Notebook on a three-helix minibinder against a DUF234 domain-containing protein

The target is a DUF234 domain-containing protein from Campylobacter canadensis, and the sequence used here may be only one domain of it. Every structure and every binding outcome in these notes is the output of a structure prediction model; nothing has been measured at the bench.

Target sequence: MFTSNYTRFYFYFLKPNEKLILNDKERAFNKIINNFSEYLSFIYELVACEYAQNKFNIFNVSSIWGKDYECDIYYNNDDFCLLGEVKYKGKKICLKTLNELINKAKLLNLKVDYYLLFSNSGFSNNLLANKNNNVLCKDIFSFKEFL

The site is mostly helical and rich in aromatic and aliphatic side chains. Phe9, Phe13, Phe29, Ile32, Ile33 and Phe36 form one greasy stretch, and Leu40, Ile43, Tyr44, Val47, Ile140 and Phe141 form another. Around them lie polar and charged groups, including Arg8, Lys25, Ser37 and Lys89, along with the loop residues Phe143 to Leu147.

The binder is a 68-residue minibinder.

Starting binder sequence: MKEEEIKKLMSEISILLLMAAAKKGEKKVLEMFEKFIKKLIDVVAKKGEEGVYDVLKDFVKKLKKFLK

Here is the predicted structure of the unmutated complex.
């Protein structure tokens, strides 16, 4: 099963810096290293979408952006709808984050089958105590079930 | 040909990097990443994409060992 993760690593680091790599290795190195934390945040979103693809046996899960909305994890067809949020850094995902996703679903007139919350920072106790069964709380170690 | 194998290695590296950062912290993972990027830059400067596969395979091994 192919994904765009490795193509994005190539385009994120190597291709944009190709001329710099040939002419000034030290500057290329520093440019790449200075963006390490942002790179990890970027690939966390890609891996979360890949998790959803494996979990639900679907493909083309991605982010969406609009004028009045954005979601980190999106998939929708006639039979299945998924929305989600990804948090690599910062605070735990809380109940407010879930409620915001539910409100986005209403605005988009979507009947969501599952919400996926994918967090390196974890989940609040209030969220875990109050979520419905169709809300999945996952992290990078959840990927072990597919390895 | 080799593109499919490289894509699989990069997906594995992405997952292993994120596991390492979550388990051991970004600072320790950054040290490994610096060595990897330096080697990758050297290979790309000399051979372009041709030597990338071996550098990626080596990094997967190092990340797996680090996560033990």
């Amino acid at each position: 099963m192919f994904t765009s993760n490795y193509t994005r690593f190539y385009f994120y680091f190597l291709k944009p810096n190709e001329k710099l790599i040939l002419n000034d290795k030290e500057r290329a190195f520093n440019k790449i290293i200075n963006n390490f934390s942002e790179y990890l945040s970027f690939i966390y979103e890609l891996v979360a979408c890949e998790y959803a693809q494996n979990k639900f046996n679907i493909f083309n899960v991605s982010s969406i952006w609009g004028k009045d909305y954005e979601c980190d994890i999106y998939y929708n067809n006639d039979d299945f709808c998924l929305l989600g949020e990804v948090k690599y850094k910062g605070k735990k995902i809380c109940l407010k984050t879930l409620n915001e996703l539910i409100n986005k679903a209403k605005l988009l007139n979507l009947k969501v089958d599952y919400y996926l919350l994918f967090s390196n920072s974890g989940f609040s106790n209030n969220l875990l105590a109050n979520k419905n069964n169709n809300v999945l709380c996952k992290d990078i170690f959840s990927f072990k079930e597919f390895l | 040909m080799k593109e499919e194998e490289i894509k699989k290695l990069m997906s594995e590296i992405s997952i292993l990097l994120l596991m390492a950062a979550a388990k051991k912290g970004e600072k320790k993972v950054l040290e490994m990443f610096e060595k990897f990027i330096k080697k990758l830059i050297d290979v790309v400067a000399k051979k372009g994409e041709e030597g990338v596969y071996d550098v990626l395979k080596d990094f997967v091994k190092k990340l797996k060992k680090f996560l033990k």

Its first two helices supply nearly all the contacts. In helix 1, Leu18 and Met19 lie against the second greasy stretch. In helix 2, Leu30, Phe33 and Ile37 lie against the first, while Glu26 pairs with the target's Lys89 and Asp42 with its Lys25. Each round below starts from the running best, which at the outset is this design.

The first round combines Ser11Ile + Leu30Asp + Ala45Pro + Glu49Pro. In the binder, Ser11 (helix 1) touches target Tyr6, Leu30 (helix 2) sits against Ile33 and Phe36, Ala45 lies lightly near Ile21, Leu22 and Lys25, and Glu49 (helix 3) hydrogen-bonds to Tyr10. The set is expected to reduce affinity, so the starting design stays. Ile11 reaches Thr3 and Tyr6 and Pro45 meets Leu22, but Asp30 only grazes Phe36 and Pro49 loses Tyr10. A charge placed against greasy residues is a likely part of the cost.

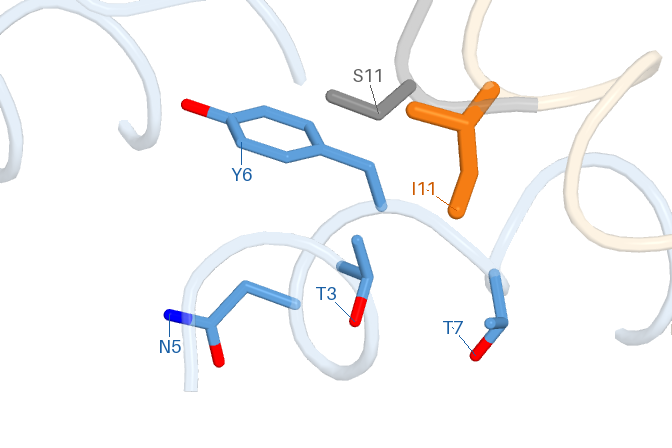
Close-up of Ser11Ile near target Thr3, Asn5, Tyr6 and Thr7, with the old side chain gray, the new one orange and the target's residues blue. Each close-up shows one of several predicted models, with close polar atoms joined by dashes; only those that persist from model to model count as bonds in the text.

The next round pairs Ser11Thr with Phe33Tyr. Binder Phe33, in the middle of helix 2, is packed among target Phe13, Ile33 and Phe36; Ser11 again starts on Tyr6. Affinity is expected to be reduced, and the running best is unchanged. Thr11 now hydrogen-bonds to the target's Asn5 and Glu50, while Tyr33 gives up Phe13 and picks up Tyr39. Perhaps the added hydroxyl is poorly suited to so greasy a pocket, though the two substitutions are not separated.

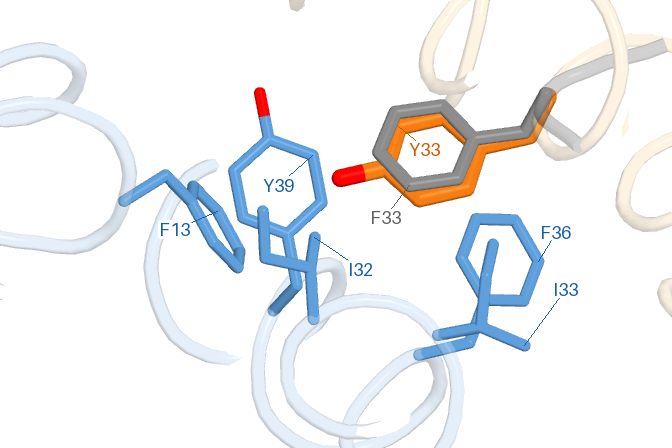
Close-up of Phe33Tyr near target Phe13, Ile32, Ile33, Phe36 and Tyr39.

Glu4Gly + Lys23Tyr changes both ends of helix 1. Glu4 has no lasting contact with the target, and Lys23 only brushes Phe141. The pair is expected to reduce affinity by a large margin, and neither substitution is kept. Tyr23 does settle against Phe141, but the neighboring Ala22 loses that same residue, and Leu40 in helix 2 loses Phe9. These contacts do not account for so large a drop.

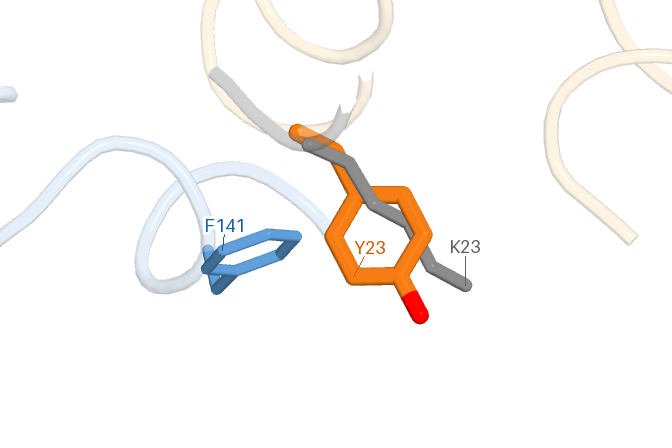
Close-up of Lys23Tyr near target Phe141.

Four substitutions in helix 1 come next: Ile6Lys + Leu18Tyr + Met19Ser + Ala22Asn. Ile6 lies loosely by target Tyr6. Leu18 is buried among Leu40, Ile43, Tyr44, Val47 and Ile140, Met19 covers Ile140, Phe141 and Leu147, and Ala22 rests on Phe141. The combination is expected to reduce affinity greatly, and the running best stands. The model no longer settles on a binding pose, so there are no new contacts to read. Adding polarity at four places along a largely greasy face is a plausible reason.

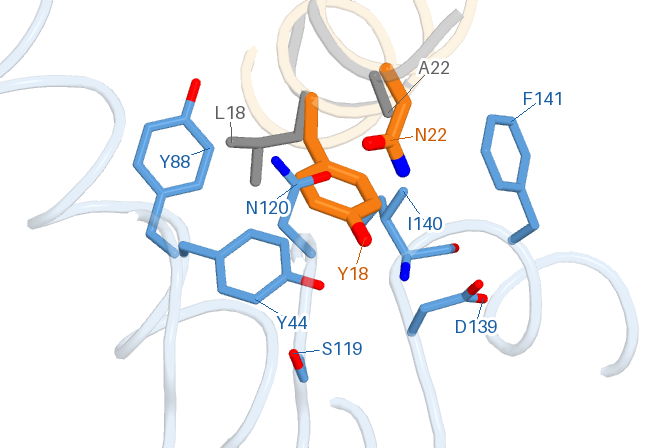
Close-up of Leu18Tyr and Ala22Asn laid onto the earlier design's pose, near target Tyr44, Tyr88, Ser119, Asn120, Asp139, Ile140 and Phe141.

This round tries Ser11Lys + Ala22Ile + Phe33Tyr + Asp42Leu. The old residues touch Tyr6 (Ser11), Phe141 (Ala22) and Phe13, Ile33 and Phe36 (Phe33), and Asp42 forms a salt bridge with target Lys25. Affinity is expected to stay about where it was, and the set is not carried forward. Lys11 keeps Tyr6, Ile22 adds Tyr44 and Asn120, Tyr33 lies among Phe9, Ile32, Ile33 and Phe36, and Leu42 still touches Lys25 without the charge pairing. Gains from the larger Ile22 may offset losses elsewhere.

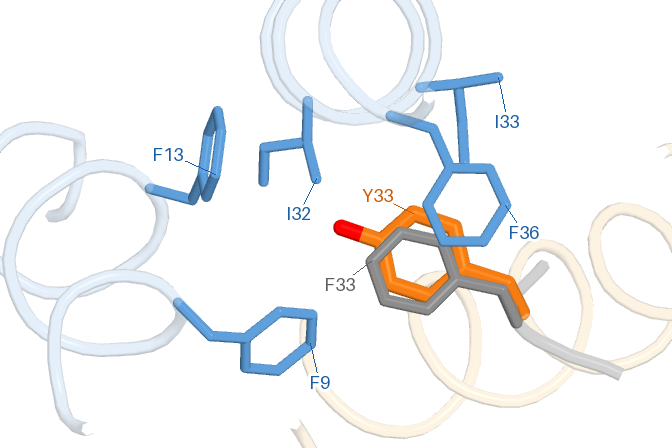
Close-up of Phe33Tyr near target Phe9, Phe13, Ile32, Ile33 and Phe36.

Lys8Glu + Leu30Glu puts two acids on the binder. Lys8, in helix 1, hardly meets Tyr6, while Leu30 in helix 2 sits on the target's Ile33 and Phe36. The pair is expected to reduce affinity, leaving the running best in place. Glu30 holds on to Phe36 but loses Ile33, and Glu8 touches nothing steadily. A charged side chain facing this greasy patch is the likelier problem.

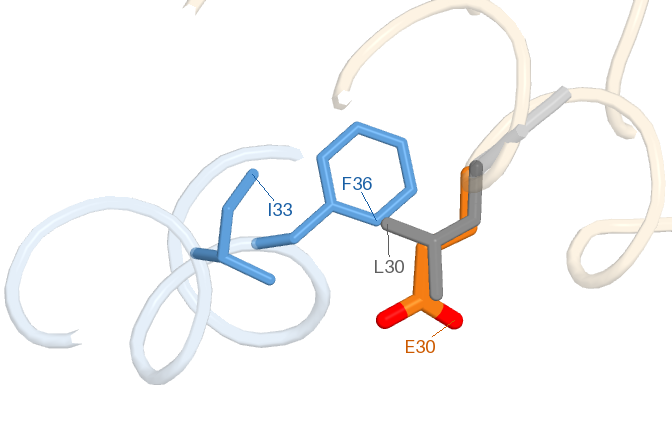
Close-up of Leu30Glu near target Ile33 and Phe36.

Phe33Met + Ile37Leu alters two neighbors on helix 2. Phe33 fills the space by Phe13, Ile33 and Phe36, and Ile37 meets Phe29, Ile32 and Ile33. A large reduction in affinity is expected, and both old residues remain. Met33 keeps only Phe36 and Leu37 only Ile32; farther along, Ile41 loses Ala28 and Val44 loses Ile21. Losing the aromatic ring from a pocket lined with phenylalanines probably contributes.

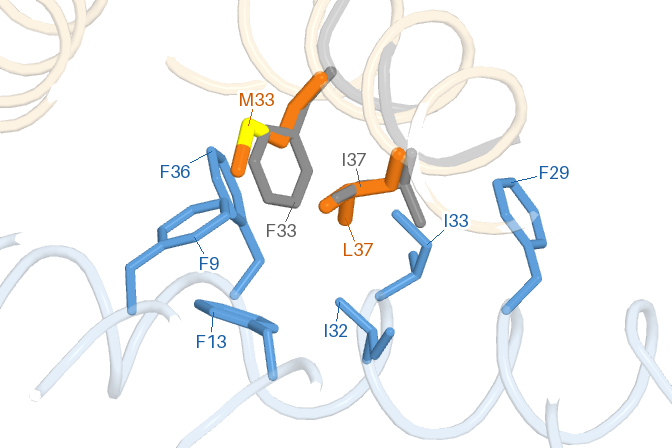
Close-up of Phe33Met and Ile37Leu near target Phe9, Phe13, Phe29, Ile32, Ile33 and Phe36.

Ser11Asp + Met19Lys introduces two charges on helix 1. Ser11 touches target Tyr6, and Met19 lies across Ile140, Phe141 and Leu147. The pair is expected to enhance affinity and becomes the running best, so Asp11 and Lys19 are carried forward. Asp11 now meets Tyr6 and Thr7 and hydrogen-bonds to the backbone of Thr7. Lys19 keeps Ile140 and Phe141, adds Phe146 and hydrogen-bonds to that residue's backbone. Both new side chains can satisfy polar backbone groups, a likely advantage, although the two are never tested apart.

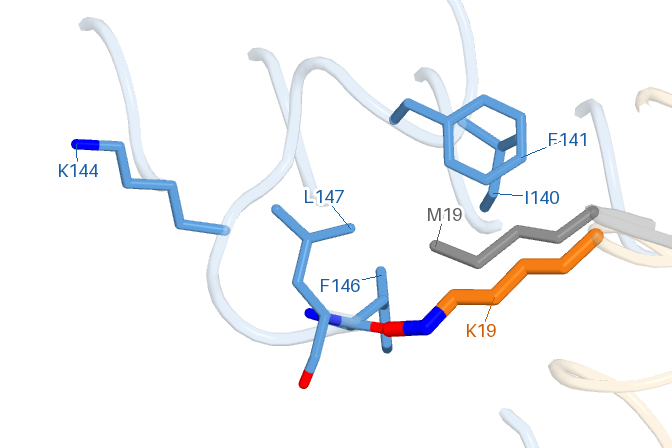
Close-up of Met19Lys near target Ile140, Phe141, Lys144, Phe146 and Leu147.

On this new background comes Ala21His + Ala22Ser + Lys38Val + Asp42Tyr. Ala21, near the end of helix 1, lies loosely by target Leu40, Tyr88 and Asn120, and Ala22 rests on Phe141. In helix 2, Lys38 covers Phe29 and Asp42 pairs with Lys25. The set is expected to reduce affinity greatly, and all four original residues stay. No reliable pose emerges, so the contacts cannot say which change matters. Losing the acid opposite Lys25 may be one factor.

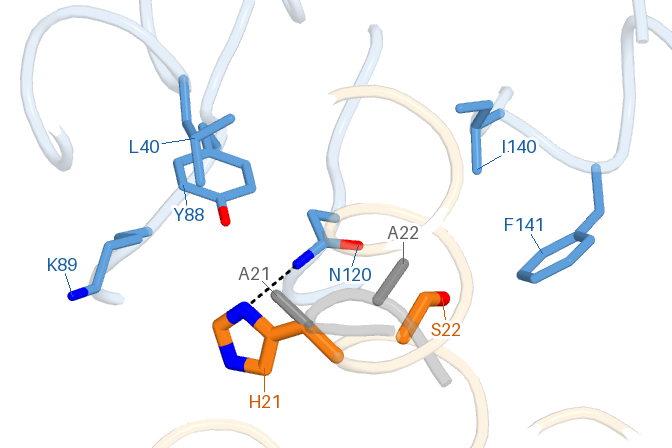
Close-up of Ala22Ser and Ala21His near target Leu40, Tyr88, Lys89, Asn120, Ile140 and Phe141.

Leu9Lys + Ala45Ser follows. Leu9, in helix 1, has no steady contact with the target, and Ala45, near the end of helix 2, sits on Ile21. Affinity is expected to be essentially unchanged, and the running best is retained. Ser45 keeps Ile21 and adds a hydrogen bond to target Lys25, while Asp11 loses Tyr6 and its bond to the Thr7 backbone. One polar contact gained and another lost may roughly cancel.

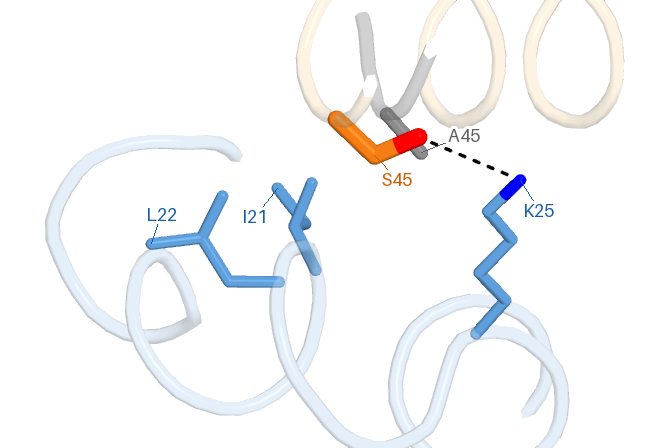
Close-up of Ala45Ser near target Ile21, Leu22 and Lys25.

The substitutions now are Asp11Asn + Glu26Leu + Phe33Leu + Val44Met. Asp11 bonds to the Thr7 backbone; Glu26, at the start of helix 2, hydrogen-bonds to target Ser37 and Tyr88 and pairs with Lys89; Phe33 sits among Phe9, Phe13, Ile32, Ile33 and Phe36; Val44 covers Ile21. The combination is expected to reduce affinity by a large amount, so none of it is kept. The modelled pose is lost. Leucine cannot replace the charge and hydrogen bonds of Glu26, which is one probable cost among several.

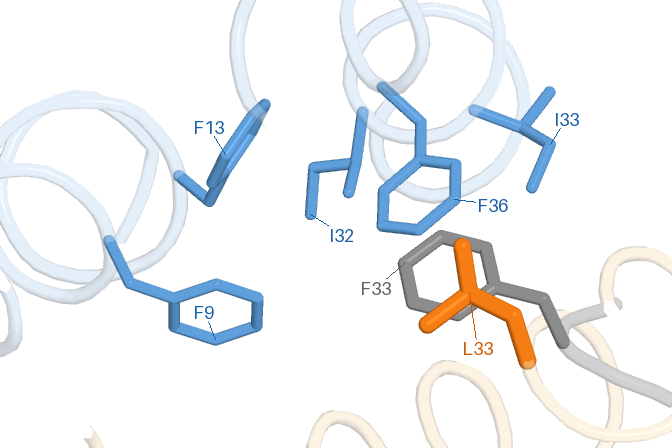
Close-up of Phe33Leu near target Phe9, Phe13, Ile32, Ile33 and Phe36.

Met10Ala + Leu18Tyr + Lys19Asn + Ile37Leu spreads over both main helices. Met10 touches target Phe9 and Tyr10, Leu18 packs among Leu40, Ile43, Tyr44 and Tyr88, Lys19 covers Ile140, Phe141 and Phe146 and bonds to the Phe146 backbone, and Ile37 meets Phe29, Ile32 and Ile33. Affinity is expected to be greatly reduced, and the running best holds. Tyr18 finds Ile43, Tyr44, Val47, Ile140 and Leu147, and Leu37 keeps all its partners, but Ala10 retains only Phe9 and Asn19 merely grazes Leu147. The shorter side chains at 10 and 19 probably reach too little.

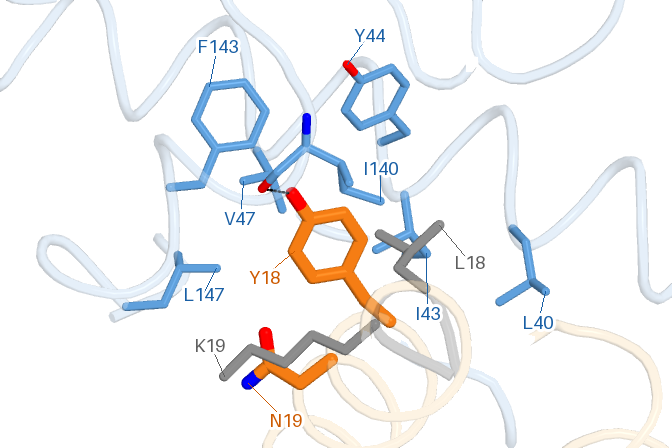
Close-up of Leu18Tyr and Lys19Asn near target Leu40, Ile43, Tyr44, Val47, Ile140, Phe143 and Leu147.

Leu17Glu + Glu26Tyr is the next pair. Leu17, in helix 1, rests on target Phe36 and Leu40; Glu26 holds Ser37, Tyr88 and Lys89 through its hydrogen bonds and salt bridge. The pair is expected to reduce affinity and is set aside. Glu17 keeps Phe36 but not Leu40, and Tyr26 packs on Phe36, Ser37 and Leu40 with no polar links left. The lost charge pairing with Lys89 is a reasonable suspect.

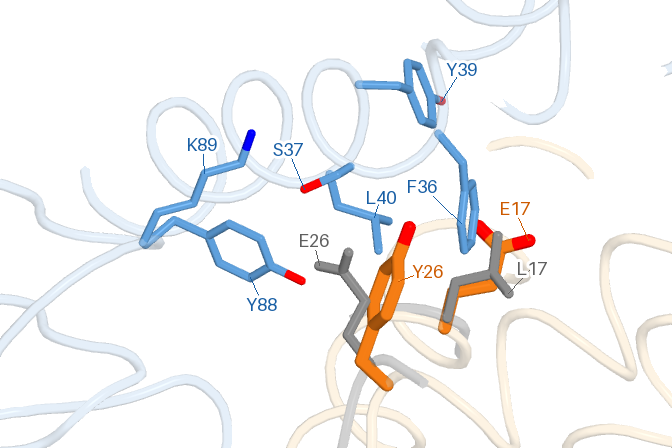
Close-up of Glu26Tyr and Leu17Glu near target Phe36, Ser37, Tyr39, Leu40, Tyr88 and Lys89.

Met10Ile + Ile37Pro places one change in each main helix. Met10 lies on target Phe9 and Tyr10, and Ile37 on Phe29, Ile32 and Ile33. A large loss of affinity is expected, and the running best carries on. The binder shifts on the target: Ile10 touches Tyr6 and Phe9, Pro37 trades Ile32 and Ile33 for Phe13, and Asp11 loses both Tyr6 and the Thr7 backbone. Proline tends to disrupt the middle of a helix, which may explain much of this.

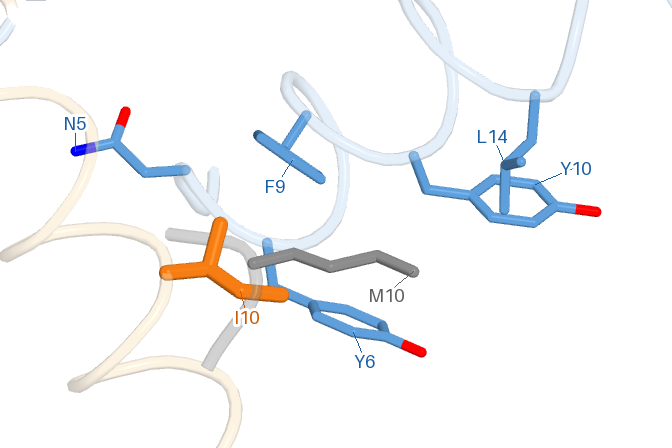
Close-up of Met10Ile near target Asn5, Tyr6, Phe9, Tyr10 and Leu14.

With Glu12Lys + Glu34Pro, a residue free of steady target contact (Glu12, helix 1) changes alongside one that touches Phe29 and Ile33 (Glu34, helix 2). The pair is expected to reduce affinity sharply, and both glutamates stay. Pro34 still meets Phe29 and Ile33, yet Asp11 moves off Thr7 and Lys19 loses its bond to the Phe146 backbone. A proline within helix 2 could disturb the helix even where its own contacts survive.

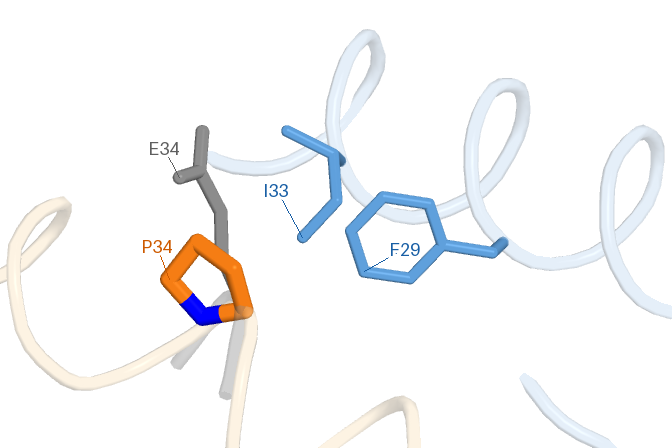
Close-up of Glu34Pro near target Phe29 and Ile33.

Leu17Phe + Phe33Leu + Ile37Ala + Ile41Gln reworks the greasy face. Leu17 touches Phe36 and Leu40; Phe33 sits among Phe9, Phe13, Ile32, Ile33 and Phe36; Ile37 meets Phe29, Ile32 and Ile33; Ile41 covers Ile21, Lys25, Ala28 and Phe29. Affinity is expected to fall a long way, and the running best is kept. The pose shifts. Phe17 keeps its partners, but Leu33 holds only Phe36, Ala37 skims Leu14, and Gln41 has just a hydrogen bond to the Leu14 backbone. Lost greasy bulk along helix 2 is the probable reason.

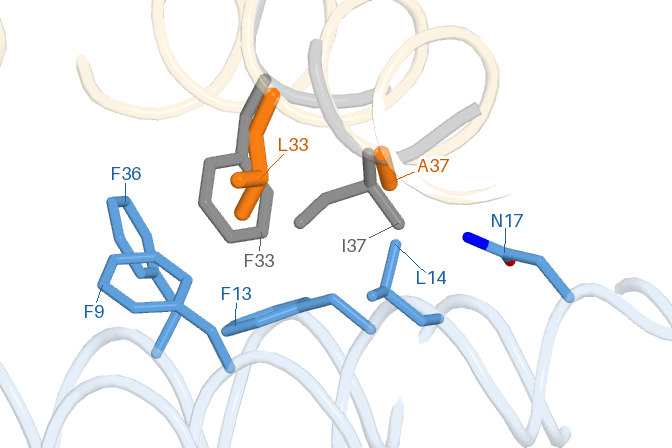
Close-up of Phe33Leu and Ile37Ala, with the old binder laid onto the new pose, near target Phe9, Phe13, Leu14, Asn17 and Phe36.

Phe33Tyr returns, now with Glu34Val. Phe33 has its five greasy partners, Phe9, Phe13, Ile32, Ile33 and Phe36, and Glu34 touches Phe29 and Ile33. The pair is expected to reduce affinity greatly, so Phe33 and Glu34 remain. Tyr33 keeps just Ile33 and Phe36, while Val34 holds the same two residues as before. The tyrosine's shrunken set of contacts fits a loss, but the size of the drop is not fully explained.

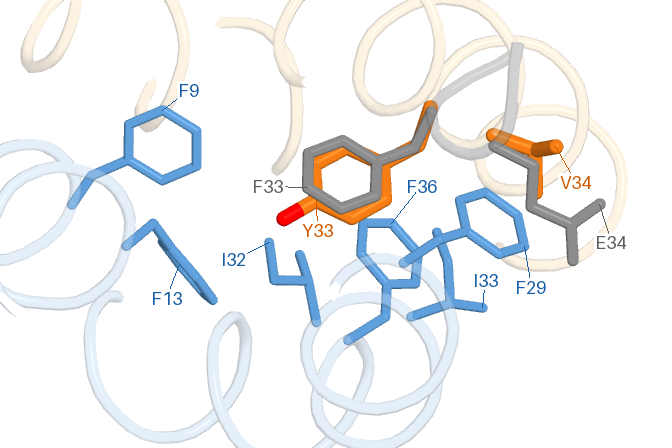
Close-up of Phe33Tyr and Glu34Val near target Phe9, Phe13, Phe29, Ile32, Ile33 and Phe36.

Now Leu9Lys + Met10Tyr + Ser14Asp + Lys38Arg. Leu9 touches nothing steadily; Met10 lies on target Phe9 and Tyr10; Ser14, in helix 1, contacts and hydrogen-bonds to Tyr39; Lys38, in helix 2, covers Phe29. The four together are expected to enhance affinity, and all are carried forward in a new running best. Asp14 keeps Tyr39, adds Ile43 and forms a salt bridge with target Arg8. Arg38 keeps Phe29 and pairs with the target's Glu26, and Tyr10 stays on Phe9. Two new pairings of opposite charge are a likely benefit, though no single substitution can claim it.

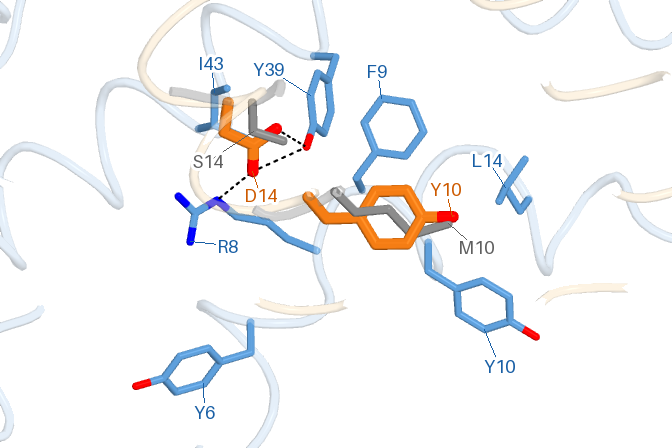
Close-up of Ser14Asp and Met10Tyr near target Tyr6, Arg8, Phe9, Tyr10, Leu14, Tyr39 and Ile43.

Leu17Phe + Ile37Leu is tried on that design. Leu17 touches target Phe36 and Leu40, and Ile37 touches Phe29, Ile32 and Ile33. The pair is expected to reduce affinity, and the running best stays as it was. Both new residues keep all the old partners; the one visible loss is Phe33 letting go of Phe13. The contacts offer little explanation beyond that.

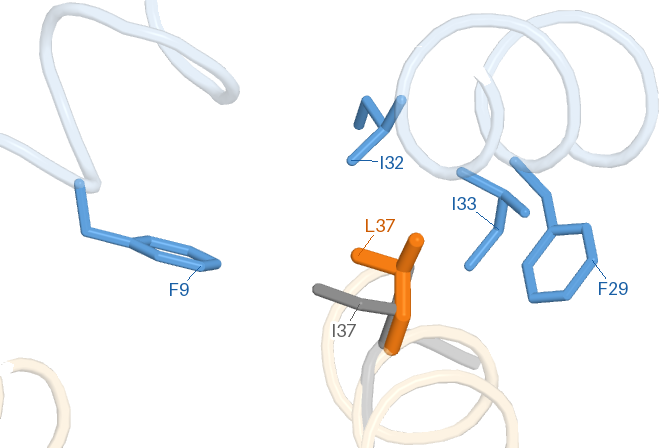
Close-up of Ile37Leu near target Phe9, Phe29, Ile32 and Ile33.

The best design overall is therefore the one carrying Leu9Lys, Met10Tyr, Ser11Asp, Ser14Asp, Met19Lys and Lys38Arg. It is expected to enhance affinity by a large margin over the starting design, and its interface is modelled with confidence.

Final binder sequence: MKEEEIKKKYDEIDILLLKAAAKKGEKKVLEMFEKFIRKLIDVVAKKGEEGVYDVLKDFVKKLKKFLK

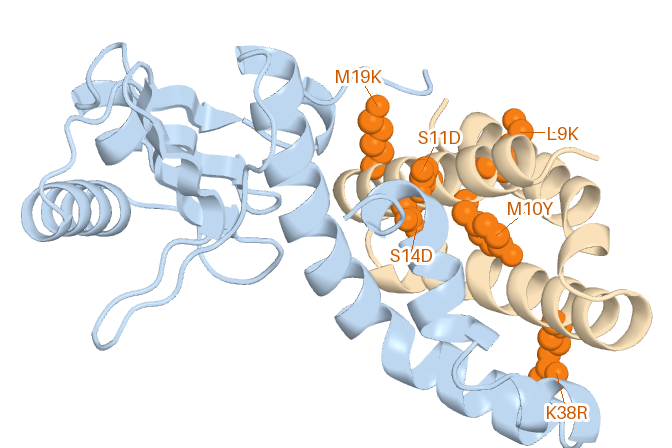
The whole final complex, target pale blue and binder pale orange, with the side chains that differ from the start as orange spheres.

What this target wants, as far as the predictions go, is a greasy core with well-placed charges around it. On helix 2, they favor phenylalanine at 33 and isoleucine at 37, facing the target's Phe9, Phe13, Phe29, Ile32, Ile33 and Phe36. No replacement at either position improves the design, although Phe33Tyr once appears in a set that breaks even. Leucine at 30 is favored over an acid, and Ile41 is best left greasy, on the evidence of one combined round. On helix 1, Leu17 and Leu18 suit Phe36, Leu40, Ile43 and Tyr44; changes there appear only in losing sets.

Around this core, charge should match charge: Glu26 with the target's Lys89, Asp14 with Arg8, and Arg38 with the target's Glu26. Asp42 pairs with Lys25, but that link looks less essential, since a set that replaces it with leucine holds even. Lysine at 19 combines greasy contact with a hydrogen bond to the loop's backbone, and aspartate at 11 arrives in the same favorable round. Tyrosine at 10 is also part of a favorable set, whereas alanine and isoleucine there appear in poor ones.

The predictions advise against acids facing the greasy patch, prolines within helix 2, and smaller or more polar replacements for its core residues. Most substitutions were tested in groups, so these are leanings for each position rather than settled rules.